Researcher: Which surface of the target does this nanobody cover? The target is a sulfurtransferase TusA family protein from Sulfolobaceae.

Target sequence: MSSEPLKTREPDDTLDVIGESCPVPEMMAGKKLRKMKAGQVLEVLTDHQPAVDVTLPSLCKNLGYPYAVFKDGDVYKFRILKVG

Starting nanobody: QVQLVESGGGLVQAGGSLRLSCAASGSTSDIKVMGWYRQAPGKQRELVAAIYRGGFTVYADSVKGRFTISRGNAKNTVYLQMNSLSVEDTAVYYCAAGTSPEVELAYYPGGWNYWGQGTQVTVSS

Folding the sequences together gives this model.
């Protein structure tokens, strides 16, 4: 791994959008990422399946930011590494 | 659309080092990750290392601390520096490129879009 795997590394910021629907999760994730520095990790907490399957992956692909996702109970932890 | 060309394979004694190179050409603008897989006789093809945009890297547990993946000055070239080689590292090594930034996909051959033809690495005792 670079310094640590994305899913074991402590996030630098957390966005809690549990209970929110599209476009809120991806819109707010984008807003947070713009304010973050390269090398930082954002964790997005969501229970909205279309955000996990479609819109957050699309955001990451458009930005070129590596990501990992895993589930903890009924909540997804979507971790995004801001790069360069 | 994308061609991957490996070089640097060969025969090396245990404890030695070898450096693999892979150059990508063609329609490379959508490449988000490049990496190396290997396949030893009788085994499944497995991830060795991957490097994402911005320099984020992933390694197989078996190579951590011994192998280093890096990008060349040209964005579409990657290297695999292999140190402290042992006979268990003997395999055909494949360069691969993918269009998804999802890190978990690096561990599955089906998560990669382009493959090189492979280069043999043989470690003798």
């Amino acid at each position: 791994m670079s310094s640590e795997p994305l899913k074991t590394r402590e996030p630098d910021d957390t966005l809690d959008v549990i209970g929110e629907s599209c476009p809120v999760p991806e819109m707010m994730a984008g807003k947070k990422l713009r304010k973050m520095k390269a090398g930082q990790v954002l964790e997005v907490l969501t229970d909205h399946q279309p955000a996990v399957d479609v819109t957050l992956p699309s955001l990451c692909k458009n930005l070129g930011y590596p990501y990992a996702v895993f589930k903890d109970g009924d909540v997804y932890k979507f971790r995004i590494l801001k790069v360069g | 659309q994308v061609q991957l060309v490996e070089s640097g394979g060969g025969l090396v004694q245990a404890g030695g080092s070898l450096r693999l190179s892979c150059a990508a050409s063609g329609s490379t603008s959508d490449i988000k990750v490049m990496g190396w897989y290997r396949q030893a006789p009788g085994k499944q093809r497995e991830l060795v290392a991957a490097i994402y945009r911005g320099g984020f890297t992933v390694y197989a547990d078996s190579v951590k601390g011994r192998f280093t993946i890096s990008r060349g000055n040209a964005k579409n070239t990657v290297y695999l520096q292999m140190n402290s080689l042992s006979v268990e590292d003997t395999a055909v090594y494949y360069c691969a490129a993918g269009t998804s930034p999802e890190v978990e996909l690096a561990y599955y051959p089906g998560g990669w879009n382009y493959w090189g033809q492979g280069t043999q690495v043989t470690v003798s005792s």

Modeller: It covers the end of a helix, the loop and strand that follow, and parts of both chain ends. The binder's CDR3 pairs backbone to backbone with target Y67, while CDR2 rests against target P66. All structures and outcomes here are computed predictions, not measurements. Numbering is sequential along each chain and follows no antibody scheme.

Researcher: Call the best design so far the parent. Is the variant with E104->Q, in CDR3, a better binder than the parent?

Modeller: Yes, it's predicted to be better, and it becomes the parent. The glutamate has no stable partner, whereas glutamine lies against target A68 and hydrogen bonds to the backbone of target V69. The pose also shifts. The new bond plausibly fastens CDR3 further along the strand.

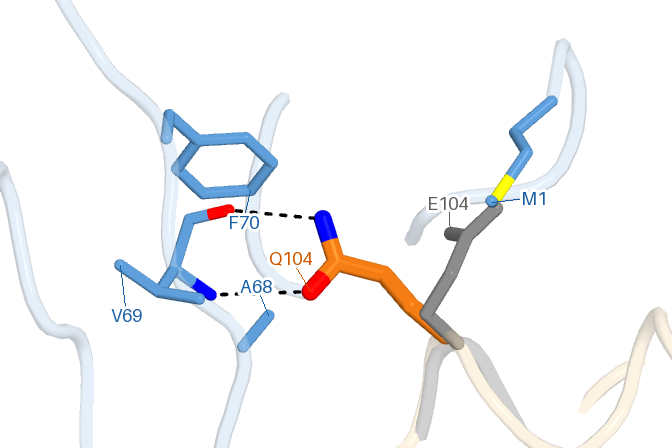
E104->Q near target M1, A68, V69 and F70, with the old side chain gray, the new one orange and target residues blue. In every panel, a dashed line is a polar contact in that particular model; the text goes by what most predictions agree on, which may be fewer bonds.

Researcher: What's F56->Y, in CDR2, likely to do to binding?

Modeller: Likely nothing, by the prediction, so F56 stays. Phenylalanine contacts target P5, P66 and L81. Tyrosine keeps the last two and trades P5 for target E4 and L6, with a hydrogen bond to E4. Binder V103 also reaches L6, but the exchanges seem to cancel out.

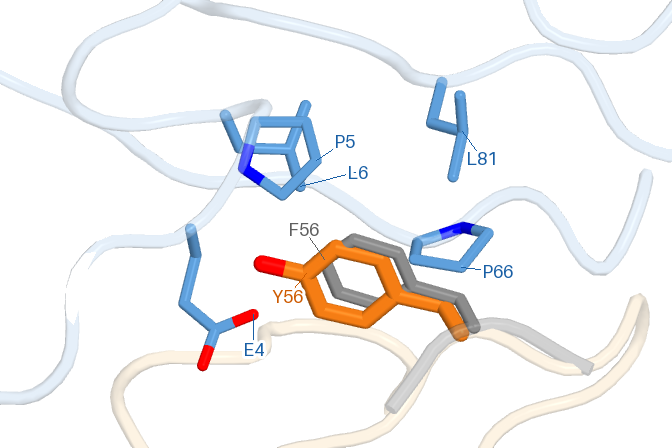
F56->Y with target E4, P5, L6, P66 and L81.

Researcher: Is binding gained or reduced with F56->V?

Modeller: Greatly reduced, in the prediction, and the parent stands. The variant cannot be placed reliably on the target, so its contacts are unknown. Since tyrosine is tolerated, I infer that the patch around target P66 and L81 needs a broad ring, which valine is too small to replace.

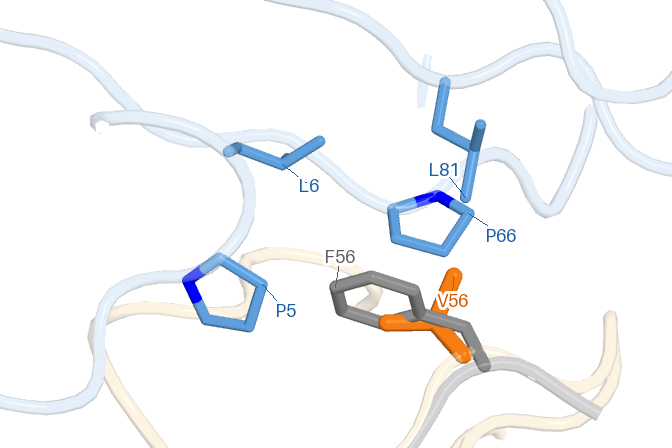
F56->V laid onto the parent's pose, with target P5, L6, P66 and L81.

Researcher: Evaluate the effect of R53->I, also in CDR2, on affinity.

Modeller: Predicted affinity increases, and the replacement is kept. Arginine only grazes target V83, and isoleucine only grazes target G64 and V83, so contacts explain little. A compact nonpolar group may suit this uncharged edge better than a long, charged one.

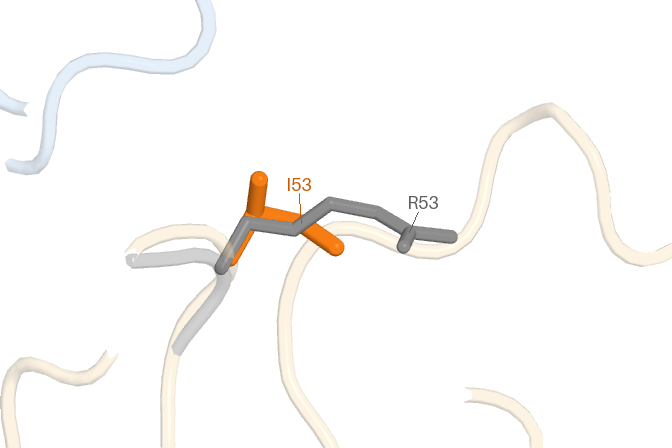
R53->I, with no target residue close enough to be drawn.

Researcher: Does E102->S, in CDR3, make a better binder than the parent?

Modeller: Yes, it's modelled as the better binder and is carried forward. Both residues lie against target Y67, but with serine, binder Q104 also settles against target V69. The smaller side chain may let the loop fit more closely along the strand.

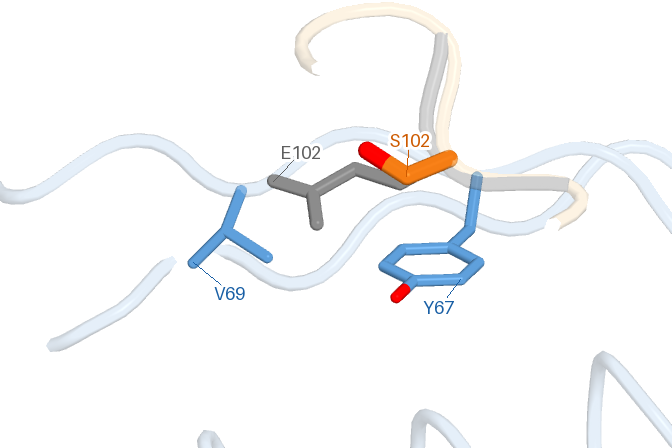
E102->S with target Y67 and V69.

Researcher: What's S100->G, in the same loop, likely to do?

Modeller: It's predicted to diminish binding sharply, so S100 stays. Serine merely brushes target Y67; glycine makes no lasting contact, and the pose moves. Glycine allows more backbone freedom, so serine may matter by holding the loop's shape.

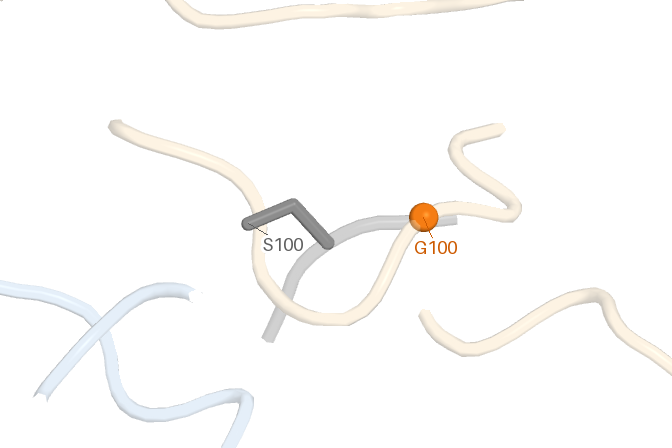
S100->G, with the old binder laid onto the new pose and no target residue close enough to be drawn.

Researcher: Is binding gained or reduced with P101->M, next door?

Modeller: Gained, as computed, and this variant becomes the parent. Methionine keeps proline's contacts with target C60 and Y67, including the backbone hydrogen bond, and exchanges target K61 for G64, Y65 and P66. K61 now forms a salt bridge with binder D30 and a hydrogen bond with the backbone of binder T99, while binder I53 meets target G64.

In return, binder Y52 leaves target P66, and binder V103 loses its packing against target E4 and Y67. The flexible, nonpolar methionine probably follows the target's loop more fully, and the new bonds to K61 may contribute.

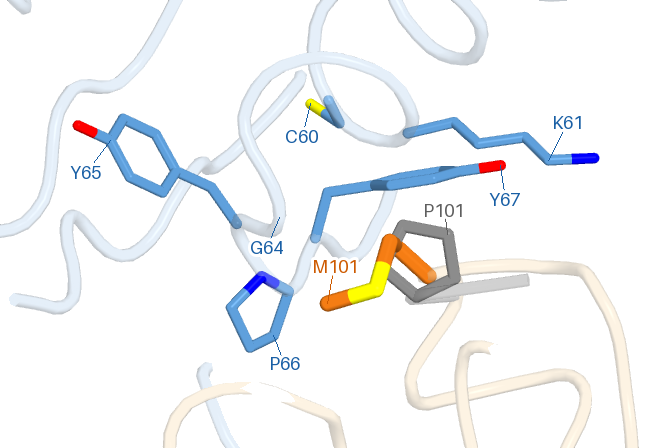
P101->M with target C60, K61, G64, Y65, P66 and Y67.

Researcher: Evaluate the effect of S102->T, in CDR3, on affinity.

Modeller: Predicted affinity decreases steeply, so serine remains. Threonine stays against target Y67 and adds a hydrogen bond to it. Binder Y52 regains target P66, and binder V103 and Y107 reach target E4. However, target K61 loses its bonds to binder D30 and T99, and binder M101 leaves target C60. The extra methyl group may nudge the loop away from the helix, costing more than the new contacts repay.

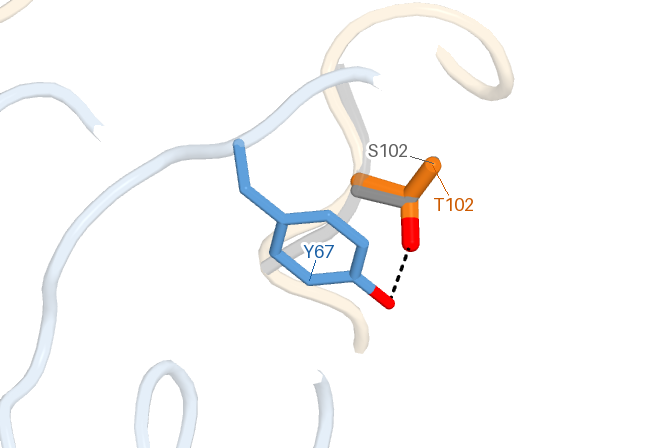
S102->T with target Y67.

Researcher: Is the variant with G54->P, in CDR2, a better binder than the parent?

Modeller: No, it's predicted to be far poorer and is dropped. Proline rests against target V83, which glycine hardly reaches, and binder M101 gains target K61, but binder I53 loses its hold on target G64. Proline's ring restricts the backbone and may distort this turn.

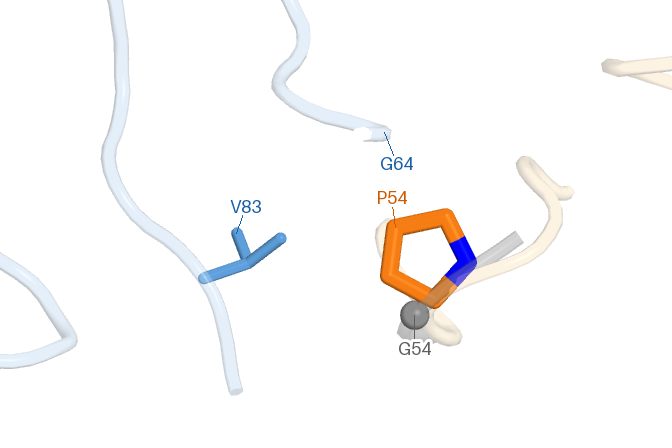
G54->P with target G64 and V83.

Researcher: What's the neighboring replacement I53->N likely to do to binding?

Modeller: Likely diminish it, according to the prediction, so I53 stays. Isoleucine sits against target G64, while asparagine only skims it. With arginine also less favored, this suggests that a nonpolar side chain best covers the backbone exposed at that glycine.

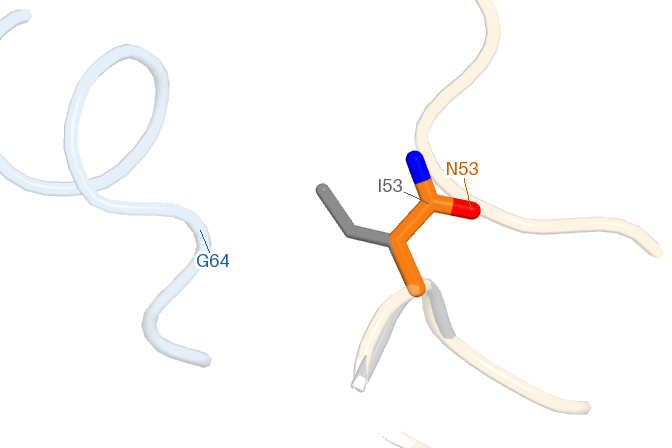
I53->N with target G64.

Researcher: Is binding gained or reduced with Y107->F, in CDR3?

Modeller: Neither; predicted binding is about unchanged, and the parent keeps tyrosine. Removing the hydroxyl loses a hydrogen bond to the backbone of target S3 and contact with target S2, but the ring still meets target P5. Those links to the chain's tip apparently add little.

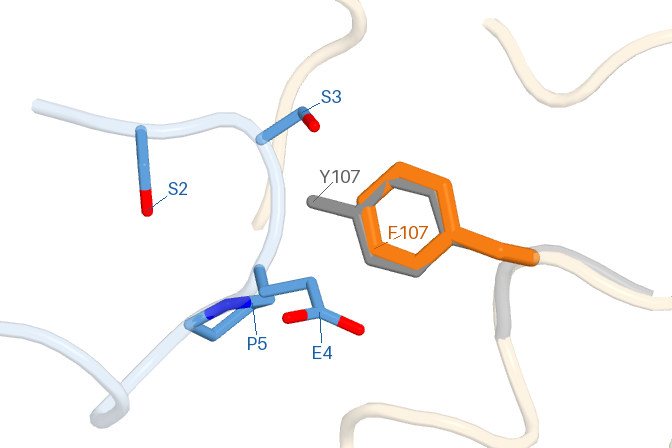
Y107->F with target S2, S3, E4 and P5.

Researcher: Evaluate the effect of S100->I, in CDR3, on affinity.

Modeller: Computed affinity decreases, and the parent stands. Serine's faint contact with target Y67 goes, and isoleucine finds no steady partner. The contacts say little more, though a bulky, branched residue may disturb the loop.

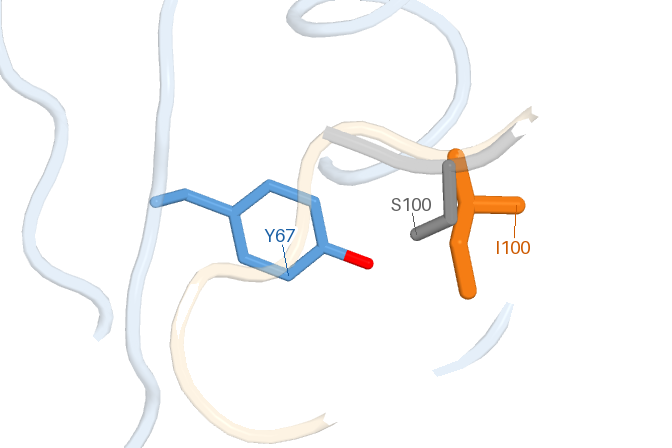
S100->I with target Y67.

Researcher: Does Q104->V, further along that loop, make a better binder than the parent?

Modeller: No, it's expected to be poorer, so Q104 stays. Valine keeps target A68 but loses target E4 and V69, and its side chain cannot hydrogen bond to the V69 backbone. Binder Y107 picks up target E4, while binder V103 loses target P5. The missing hydrogen bond is a likely cause.

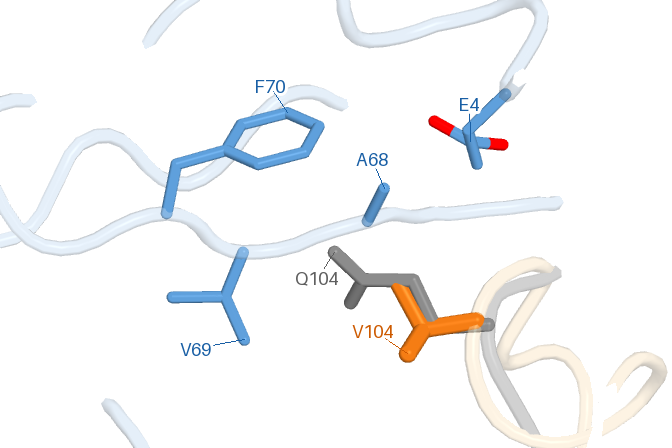
Q104->V with target E4, A68, V69 and F70.

Researcher: What's V103->Q, beside it, likely to do?

Modeller: It's predicted to diminish binding greatly, and valine is retained. The backbone bond to target Y67 survives, but glutamine leaves target P5 and P66 for L6. A compact hydrophobic group seems to suit those two proline rings much better than a long polar one.

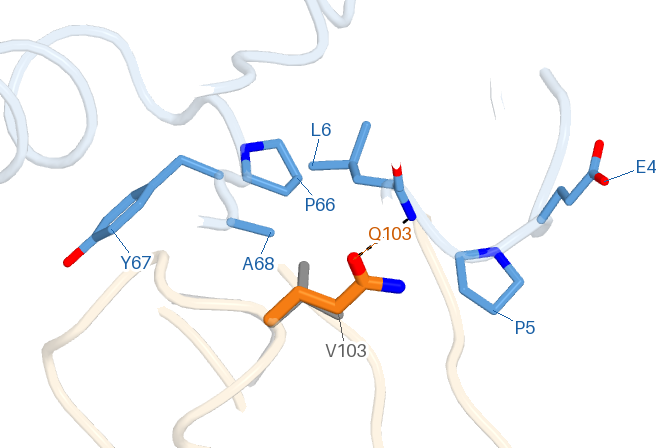
V103->Q with target E4, P5, L6, P66, Y67 and A68.

Researcher: Is binding gained or reduced with Q104->D?

Modeller: Neither; modelled binding is about the same, so glutamine stays. Aspartate keeps target A68 and the bond to the target V69 backbone. It gains a salt bridge with target K7 but sits near the like charge of target E4, and binder V103 trades target P5 and P66 for E4 and Y67. These effects may balance. Since aspartate is tolerated, the original glutamate's drawback is probably the missing hydrogen bond more than its charge.

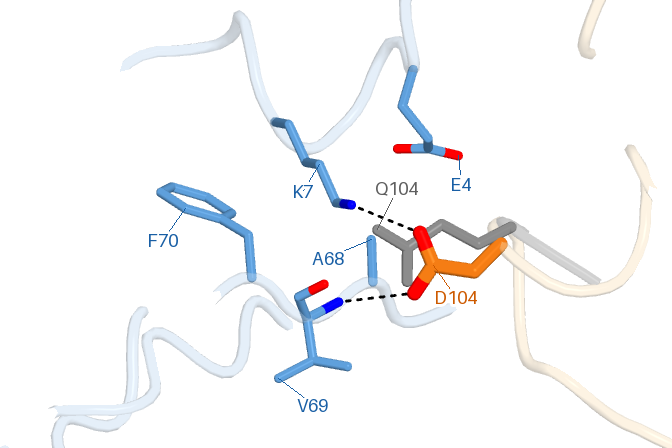
Q104->D with target E4, K7, A68, V69 and F70.

Researcher: Evaluate the effect of S100->R, in CDR3, on affinity.

Modeller: Predicted affinity decreases, so serine is kept. Arginine loses the light touch on target Y67 and forms no stable contact. Binder M101 gains target K61, and binder V103 loses target P5. Glycine, isoleucine and arginine all fall short, which suggests that serine supports the loop's conformation, though the contacts don't show how.

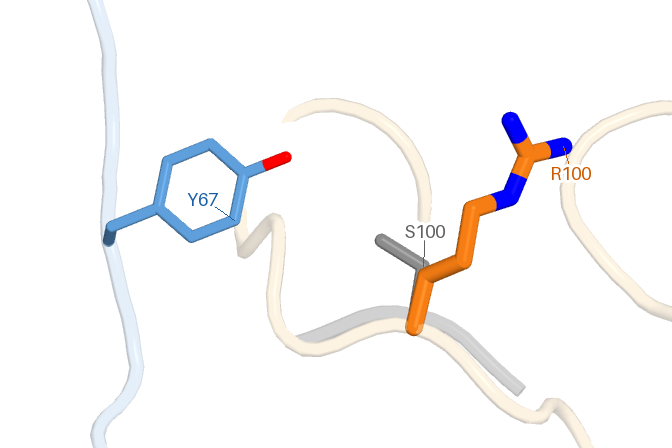
S100->R with target Y67.

Researcher: Which design is best overall?

Modeller: The one carrying R53->I, P101->M, E102->S and E104->Q. It is predicted to bind far better than the start, and its interface is modelled with confidence.

Final sequence: QVQLVESGGGLVQAGGSLRLSCAASGSTSDIKVMGWYRQAPGKQRELVAAIYIGGFTVYADSVKGRFTISRGNAKNTVYLQMNSLSVEDTAVYYCAAGTSMSVQLAYYPGGWNYWGQGTQVTVSS

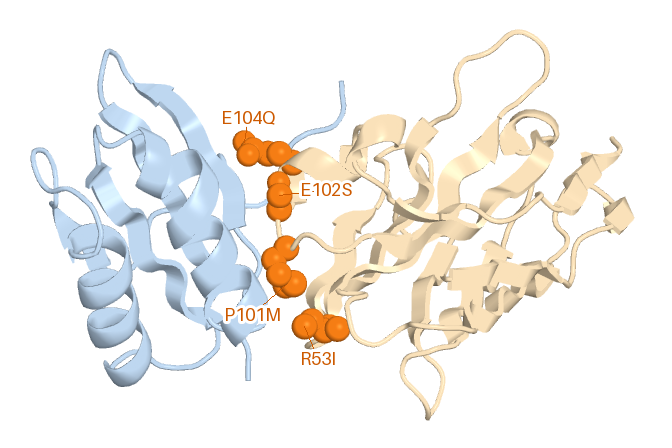
The whole final complex, with the target pale blue, the binder pale orange and side chains that differ from the start as orange spheres.

Researcher: What does this target want from a binder?

Modeller: The predictions favor a CDR3 whose backbone pairs with target Y67 through binder positions 101 and 103. They favor a long, flexible nonpolar side chain at 101 and a compact hydrophobic one at 103, against target P5 and P66. Binder 104 does best with a group that hydrogen bonds to the target V69 backbone, as glutamine and aspartate do, and serine is preferred at binder 100 and 102.

Around that core, they favor a nonpolar residue at binder 53, glycine at 54 and an aromatic ring at 56, over target P66 and L81. Binder D30 and T99 hold target K61, and either tyrosine or phenylalanine serves at binder 107.

In the binder, the predictions argue against shrinking 56 to valine, putting proline at 54, making 53 or 103 polar, replacing S100, adding a branch at 102 or giving up the hydrogen bond at 104.